Interviewer: The target is a HEPN domain-containing protein from Archangiaceae: MTARVGTREPMSEVGASNEGGGRGRAMERKAWENLAAARVFLDVEEPCPNAAASRAYYAAYHACWHAMNEAGIPTPEVRSGVYYFLHDPLPQDALEAGVLDRQASEVLDWLVDLRVAADYVVDDLTVELVKEALEMATSFVRRLLGEEPTW

The starting design is an 87-residue minibinder: MSEAEKLTEETFEKLSKIVRESRTTREFSERLKALAAEAIEKMPPEARKEFLELVEELKEKGEFNFTPLQFILFILLFFIEWEAKNS

Here is the predicted structure of the unmutated complex.
Amino acid sequence: MTARVGTREPMSEVGASNEGGGRGRAMERKAWENLAAARVFLDVEEPCPNAAASRAYYAAYHACWHAMNEAGIPTPEVRSGVYYFLHDPLPQDALEAGVLDRQASEVLDWLVDLRVAADYVVDDLTVELVKEALEMATSFVRRLLGEEPTW
Amino acid sequence: MSEAEKLTEETFEKLSKIVRESRTTREFSERLKALAAEAIEKMPPEARKEFLELVEELKEKGEFNFTPLQFILFILLFFIEWEAKNS
């Protein structure tokens, strides 16, 4: 919540577009950080596909939130009943807003399912499936945010 | 064990199999959609009818936005609650 002082440095003072700059940059950074973490979980000697799937989902999630925020599109904060617990409206909301096309919305839906499976099903996702998920999440994030920044 | 508990256990066993066996997104998605359809067919006719009416109501309200896996979980929660109410 607290704005970062670094977001107001001289080189970032460009008109009124800076109101969301600190939050937008944080979400963008989180998207890339989660993507990097997913790669690590798959690159270790004993891969952790469930953890990688979770990180891939959150990378796409943050990229999508960044894109929604950049478009100035509010997302309802409150959901009620059992539908709130089971229902993630972000893919459909982003599709309706024009932030995602149908293909991208389906990728996000699919990543949601992988994350839900990783959380609620005892068996591990296969490494092969999660590698495909990571490729799809990487493409999704690049489409929304551009190339991964060099820090 | 109740009918809803049996369906839940059977569905999670099949879900576990889908999770540990699926090697492509197409396979995963197709198998999840098939499992959802199977679960609906296994509900008693009265429960199934009420469920499908609820689905239509949610579609009319613009609130039917489930992924295949979320829909499976929704089916199971519906049947558990229906059974408790009608037993």

Where do they meet?

Designer: The site spans target residues V82 to Q92 and D109 to M136, mixing hydrophobic helical surfaces with acidic side chains and loops. Every structure and binding outcome here is computed, not measured. Each design edits the parent, meaning the best binder so far.

Interviewer: Binder L58 and E63 graze target Y83 and H87 respectively, and L77 rests on target L86. How does L58I+E63M+L77V affect recognition?

Designer: Predicted recognition suffers, so the parent stays. M63 still grazes H87, but I58 and V77 make no lasting contact. Valine may be too short to reach.

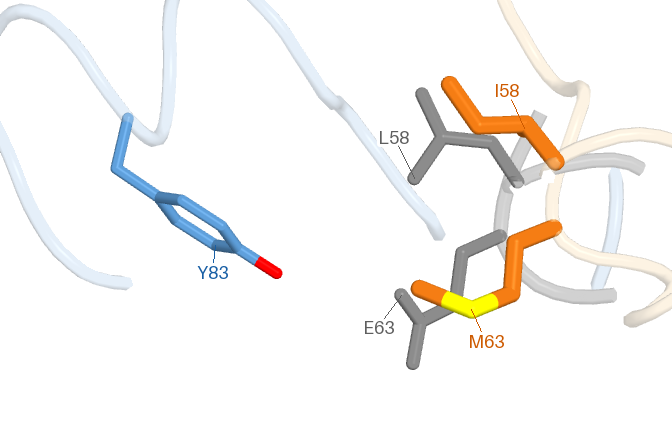
E63M and L58I near target Y83, with old side chains gray, new ones orange and target residues blue. Only one of the repeated predictions is pictured each time, with dashes for its possible hydrogen bonds; only those that persist from model to model count as bonds in the text.

Interviewer: T25, in binder helix 2, touches target W110, E132 and M136 and hydrogen-bonds to E132. Might T25M wreck binding?

Designer: No, it should enhance it, and this becomes the parent. Methionine gives up the side-chain hydrogen bond, keeps the backbone one, and adds target L114, L129 and A133. Its long, flexible chain probably fills a hydrophobic pocket.

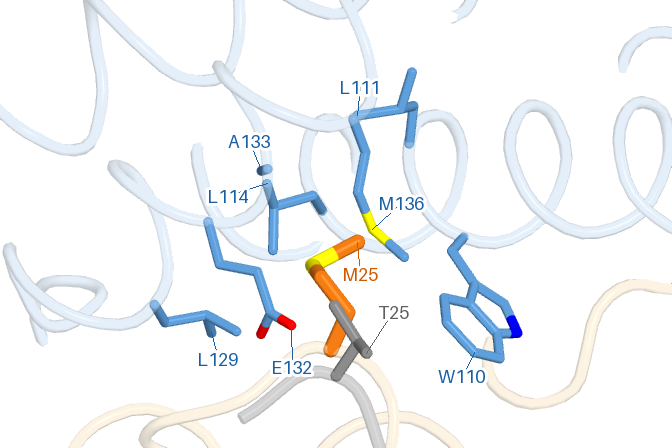
T25M among target W110, L114, L129, E132, A133 and M136.

Interviewer: Binder K33 has no steady contact, while L69 in helix 4 lies against target D113, V116 and A117. Does K33N+L69N enhance binding?

Designer: No, predicted binding is greatly diminished, and the model cannot place the binder reliably. I suspect polar asparagine suits that nonpolar contact poorly, though neither edit is isolated.

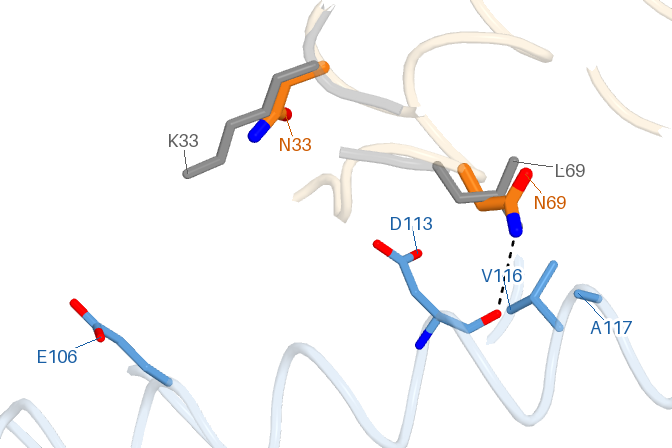
L69N and K33N with target E106, D113, V116 and A117.

Interviewer: R20, in binder helix 1, forms a salt bridge with target D123. Does R20K lose affinity?

Designer: No, predicted affinity is kept, and so is the parent. Lysine touches D123 without the bridge, suggesting that pairing adds little.

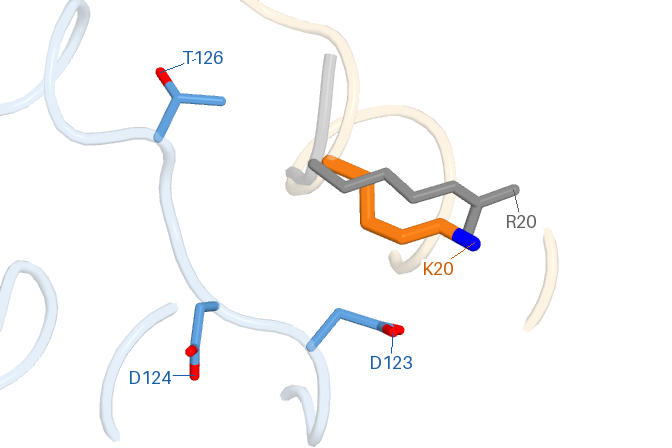
R20K beside target D123, D124 and T126.

Interviewer: Binder loop residue T67 contacts target D109, V112 and D113, hydrogen-bonding to the last. Is T67S a better binder?

Designer: No, they are predicted to be on par, so T67 stays. Serine loses the packing but keeps the hydrogen bond, so the hydroxyl may matter more than the methyl.

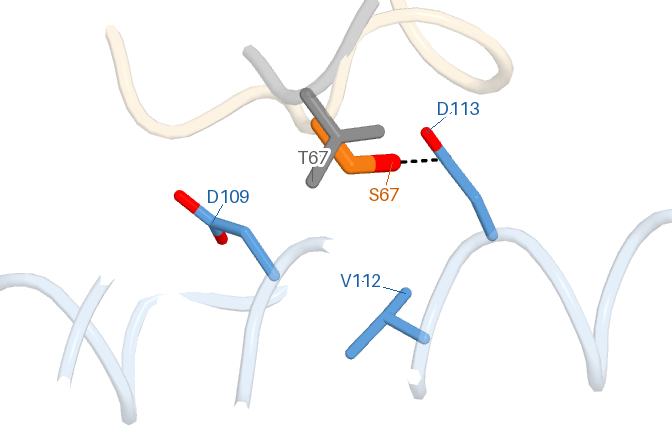
T67S beside target D109, V112 and D113.

Interviewer: Binder L15 brushes target V121, while R20 and R23 form salt bridges with target D123 and E128. What is your verdict on L15W+R20L+R23F?

Designer: Strongly unfavourable; predicted binding drops and we discard it. W15 reaches target V116, A117 and V121, but both bridges vanish and binder L69 loses A117. Tryptophan may crowd its neighbours, and the new hydrophobic side chains face acidic ones.

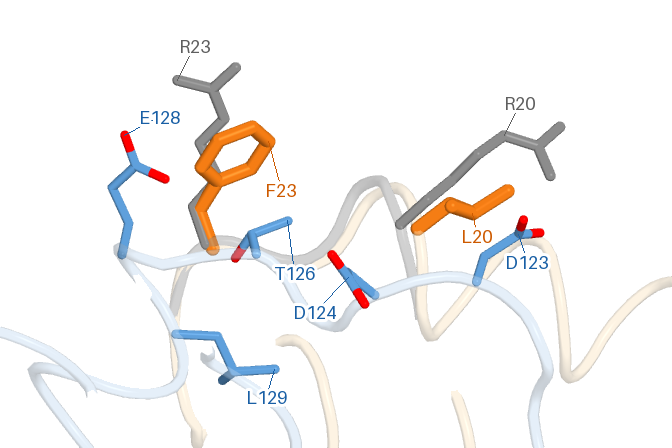
R23F and R20L near target D123, T126 and E128.

Interviewer: Binder F28 sits against target D113, L114 and L129, S29 hydrogen-bonds to target W110, and L58 touches target Y83. What does F28Y+S29K+L58I do to recognition?

Designer: It suffers badly in the prediction, so the parent stands. Y28 trades D113 for W110, K29 loses the hydrogen bond, and I58 loses contact. Tyrosine's hydroxyl may fit poorly among leucines, but any of the three could contribute.

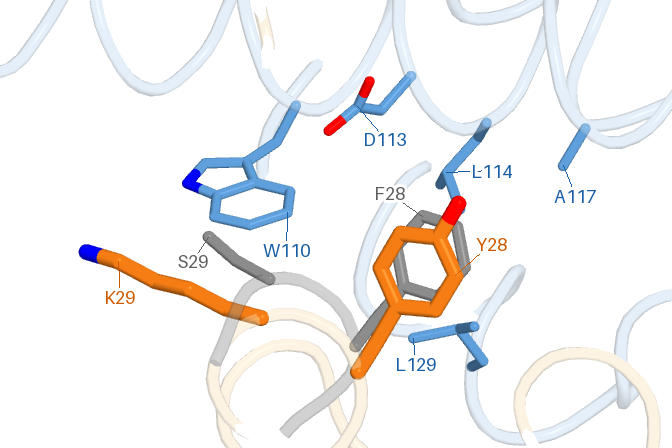
F28Y and S29K near target W110, D113, L114 and L129.

Interviewer: S29 has that bond to W110, and binder Q70 hydrogen-bonds to target L86's backbone. Should I worry about S29N+Q70E?

Designer: No, binding should improve, making this the parent. N29 simply rests on W110, while E70 hydrogen-bonds to target H87 and the backbone of D88. A carboxylate plausibly suits those donors, though the edits share the credit.

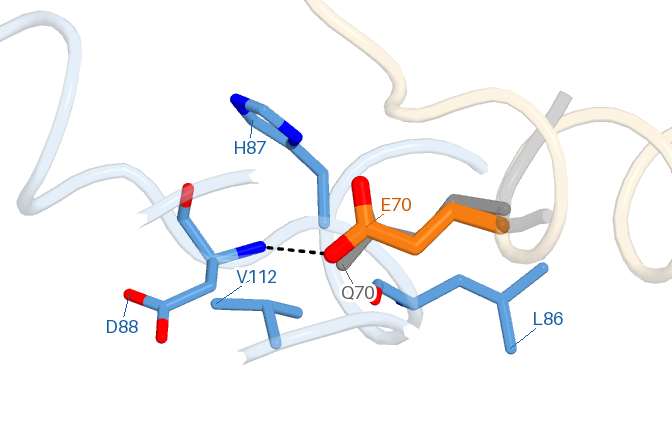
Q70E beside target L86, H87 and D88.

Interviewer: R20 pairs with target D123, and binder L54 skims target Y83. Is binding enhanced by R20F+L54Q?

Designer: No, it is essentially unaltered in the model, and the parent stays. F20 touches D123 and Q54 makes no stable contact. Again, that salt bridge looks dispensable.

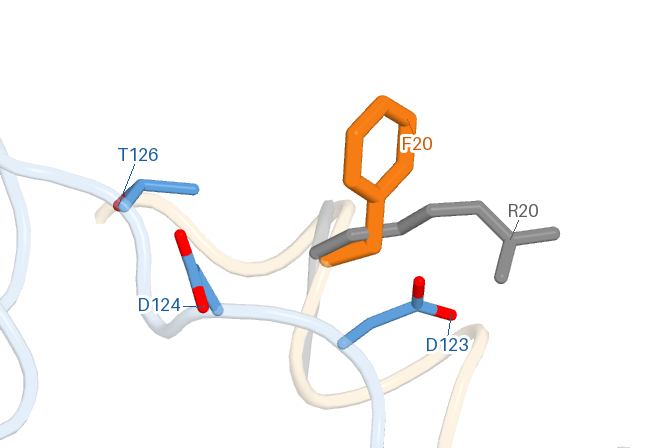
R20F beside target D123, D124 and T126.

Interviewer: Binder R23 touches target E128, M43 has no steady contact, and L77 meets target F85 and L86. Does R23K+M43L+L77F cost affinity?

Designer: No, predicted affinity rises, and all three carry forward. K23 stays on E128 and L43 remains off the interface. F77 moves to target V82, as binder F74 also reaches it and N65's backbone bonds to target Y83. The larger ring may reseat this edge, but it is not isolated.

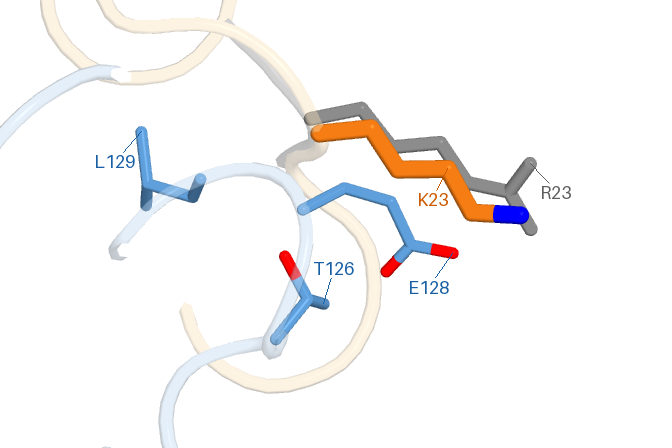
R23K near target T126, E128 and L129.

Interviewer: M25 occupies its pocket, F28 touches target D113, L114, L125 and L129, and F74 covers target V82 and L86. Does M25L+F28L+F74L beat the parent?

Designer: No, it is predicted to be poorer. L25 keeps the pocket contacts and L74 trades V82 for Y83, but L28 retains only L114. Losing the ring at 28 is a plausible cause.

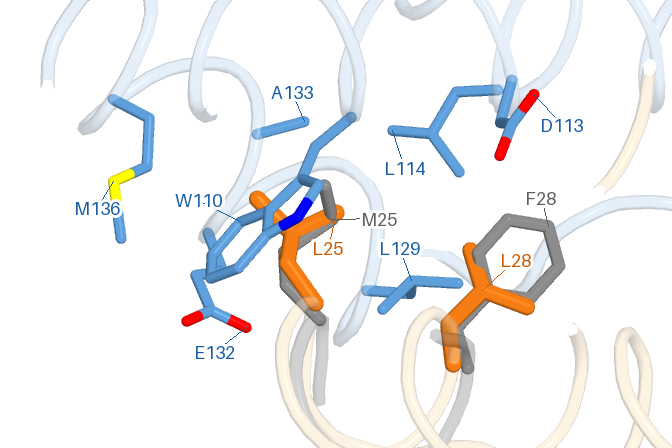
M25L and F28L among target W110, L114, L129 and M136.

Interviewer: L52, in binder helix 3, makes no regular target contact. Your verdict on L52E?

Designer: Neutral; predicted binding is flat, so L52 stays. Glutamate makes none either, probably lying too far away to matter.

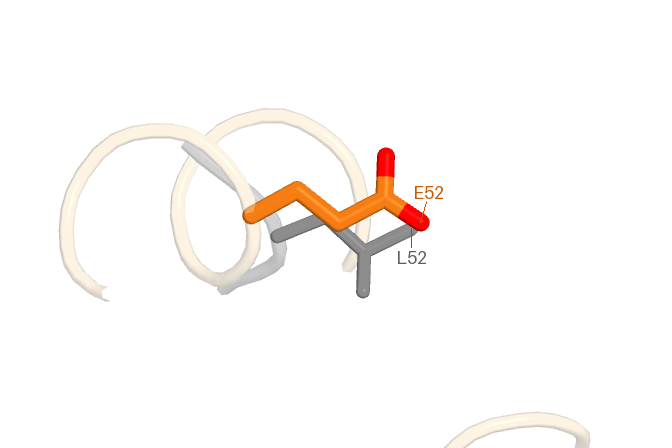
L52E, with no target residue close enough to draw.

Interviewer: M25 packs in the pocket and bonds to target E132 through its backbone, while E70 bonds to target H87. How does M25P+E70Q affect recognition?

Designer: Predicted recognition suffers greatly, and we keep the parent. Proline has no backbone NH to donate, and loses both that bond and target L114. Q70 returns to target L86's backbone, leaving H87. Both losses probably count.

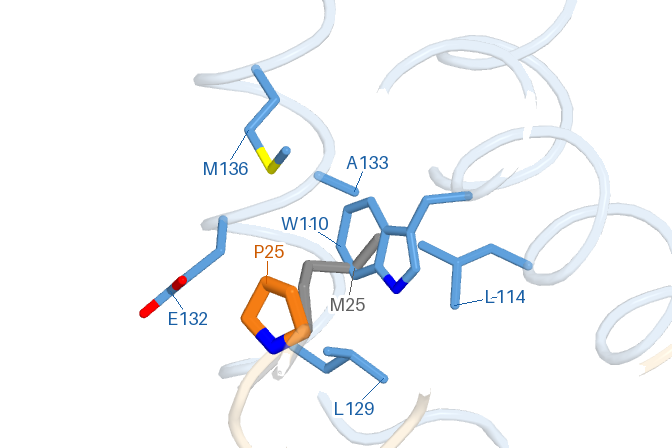
M25P among target W110, L114, L129, E132 and M136.

Interviewer: Binder R26 just reaches target W110, and F28 lies against the target leucines. Could R26Y+F28L hurt binding?

Designer: Yes, it is predicted to worsen, so neither is kept. Y26 remains marginal, and L28 only brushes target L114 and L129. Both F28L designs lose packing there, suggesting leucine is too small.

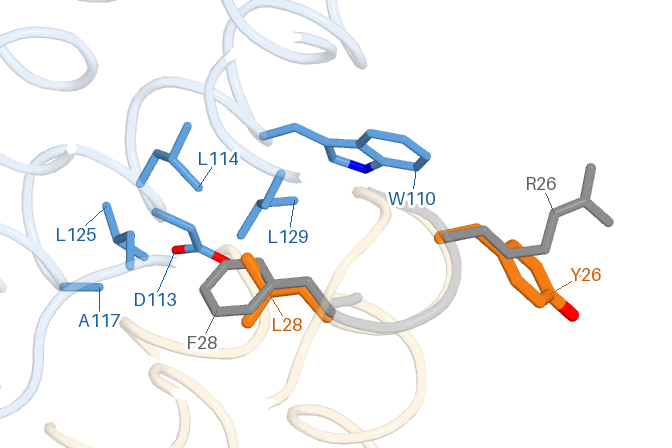
F28L and R26Y near target W110, L114, L125 and L129.

Interviewer: Binder F64 grazes target Y83, F66 contacts target Y83, L86 and H87, and L73 skims target L86 and V116. Does F64N+F66W+L73V enhance binding?

Designer: No, predicted binding is essentially unaltered and the parent remains. N64 loses contact, V73 touches L86, and W66 keeps all three partners, so either aromatic seems to fit.

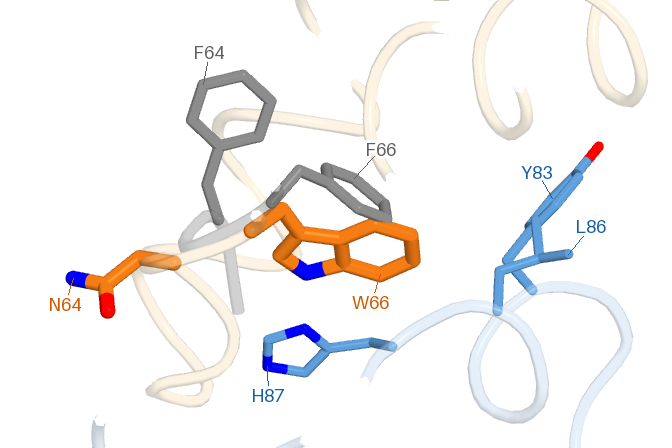
F66W and F64N near target Y83, L86 and H87.

Interviewer: Binder E63 now lies on target Y83 and Y84, and P68 lightly touches target D113. Do we lose affinity with E63R+P68E?

Designer: Yes, predicted affinity falls, so the parent stays. R63 only grazes Y83, and E68 gains a backbone bond to D113. Lost tyrosine packing, or added negative charge near D113, may outweigh that gain.

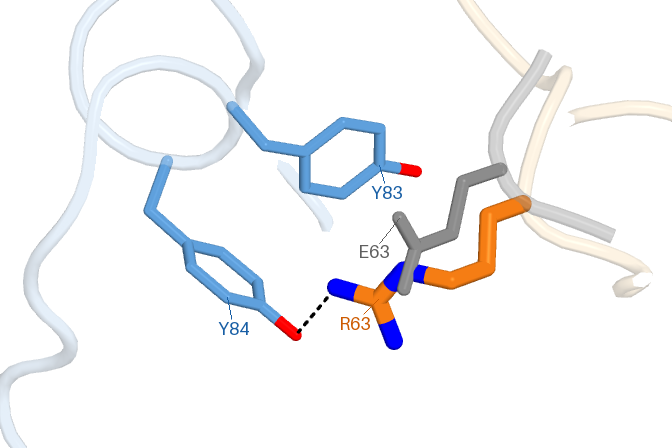
E63R beside target Y83 and Y84.

Interviewer: Binder T8 has no steady contact, L32 touches target D113, and T67 hydrogen-bonds to it. Is T8N+L32Y+T67H a better binder?

Designer: No, it is predicted to be far poorer, with no trustworthy bound arrangement. Two larger side chains might crowd D113, but there are no reliable contacts to confirm that.

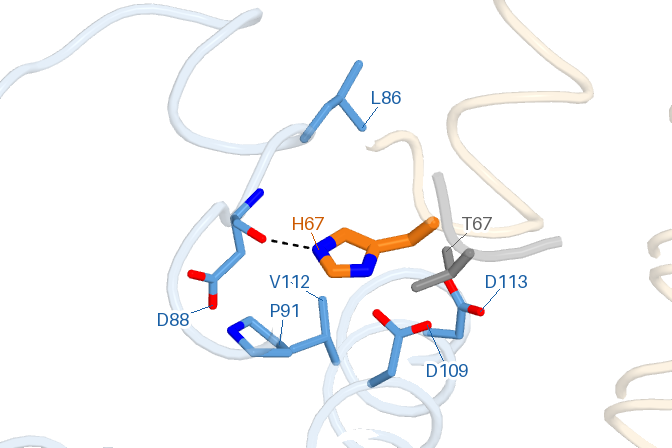
T67H near target D109, V112 and D113.

Interviewer: E50, in binder helix 3, has no lasting target contact. What verdict does E50K get?

Designer: Neutral; predicted binding is flat and the parent stands. Lysine also makes no contact, so the charge reversal is probably too remote.

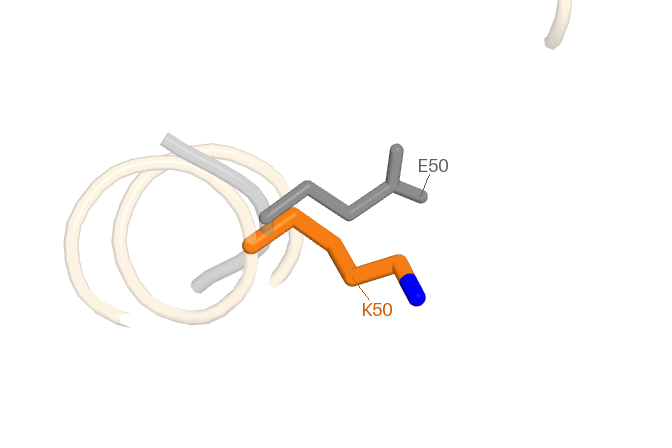
E50K, with no target residue near enough to show.

Interviewer: Which design is best overall?

Designer: The one carrying R23K+T25M+S29N+M43L+Q70E+L77F, with a confidently modelled interface and far better predicted binding than the start: MSEAEKLTEETFEKLSKIVRESKTMREFNERLKALAAEAIEKLPPEARKEFLELVEELKEKGEFNFTPLEFILFILFFFIEWEAKNS

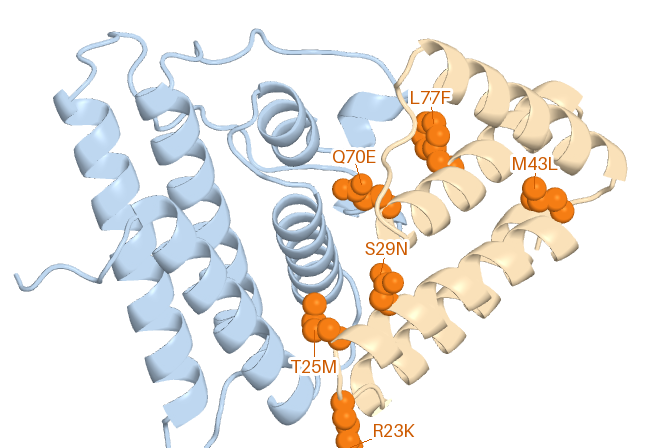
The final complex, target pale blue and binder pale orange, with side chains changed from the start as orange spheres.

Interviewer: What does this target want from a binder?

Designer: The predictions favour a long hydrophobic side chain at binder position 25, among target W110, L114, L129 and M136, with its backbone free to bond to E132. That is the one gain traced to a single edit. They also favour phenylalanine at 28 against the target leucines, a small hydroxyl side chain at 67 for target D113, and leucine at 69 on target V116 and A117. Glutamate at 70 facing target H87, and aromatics at 66, 74 and 77 along target V82 to H87, look suitable, though the evidence comes from combined edits.

Binder positions 20, 50 and 52 appear tolerant. With that same caution about combined edits, the predictions argue against proline at 25, leucine or tyrosine at 28, asparagine at 69, and added bulk around target D113.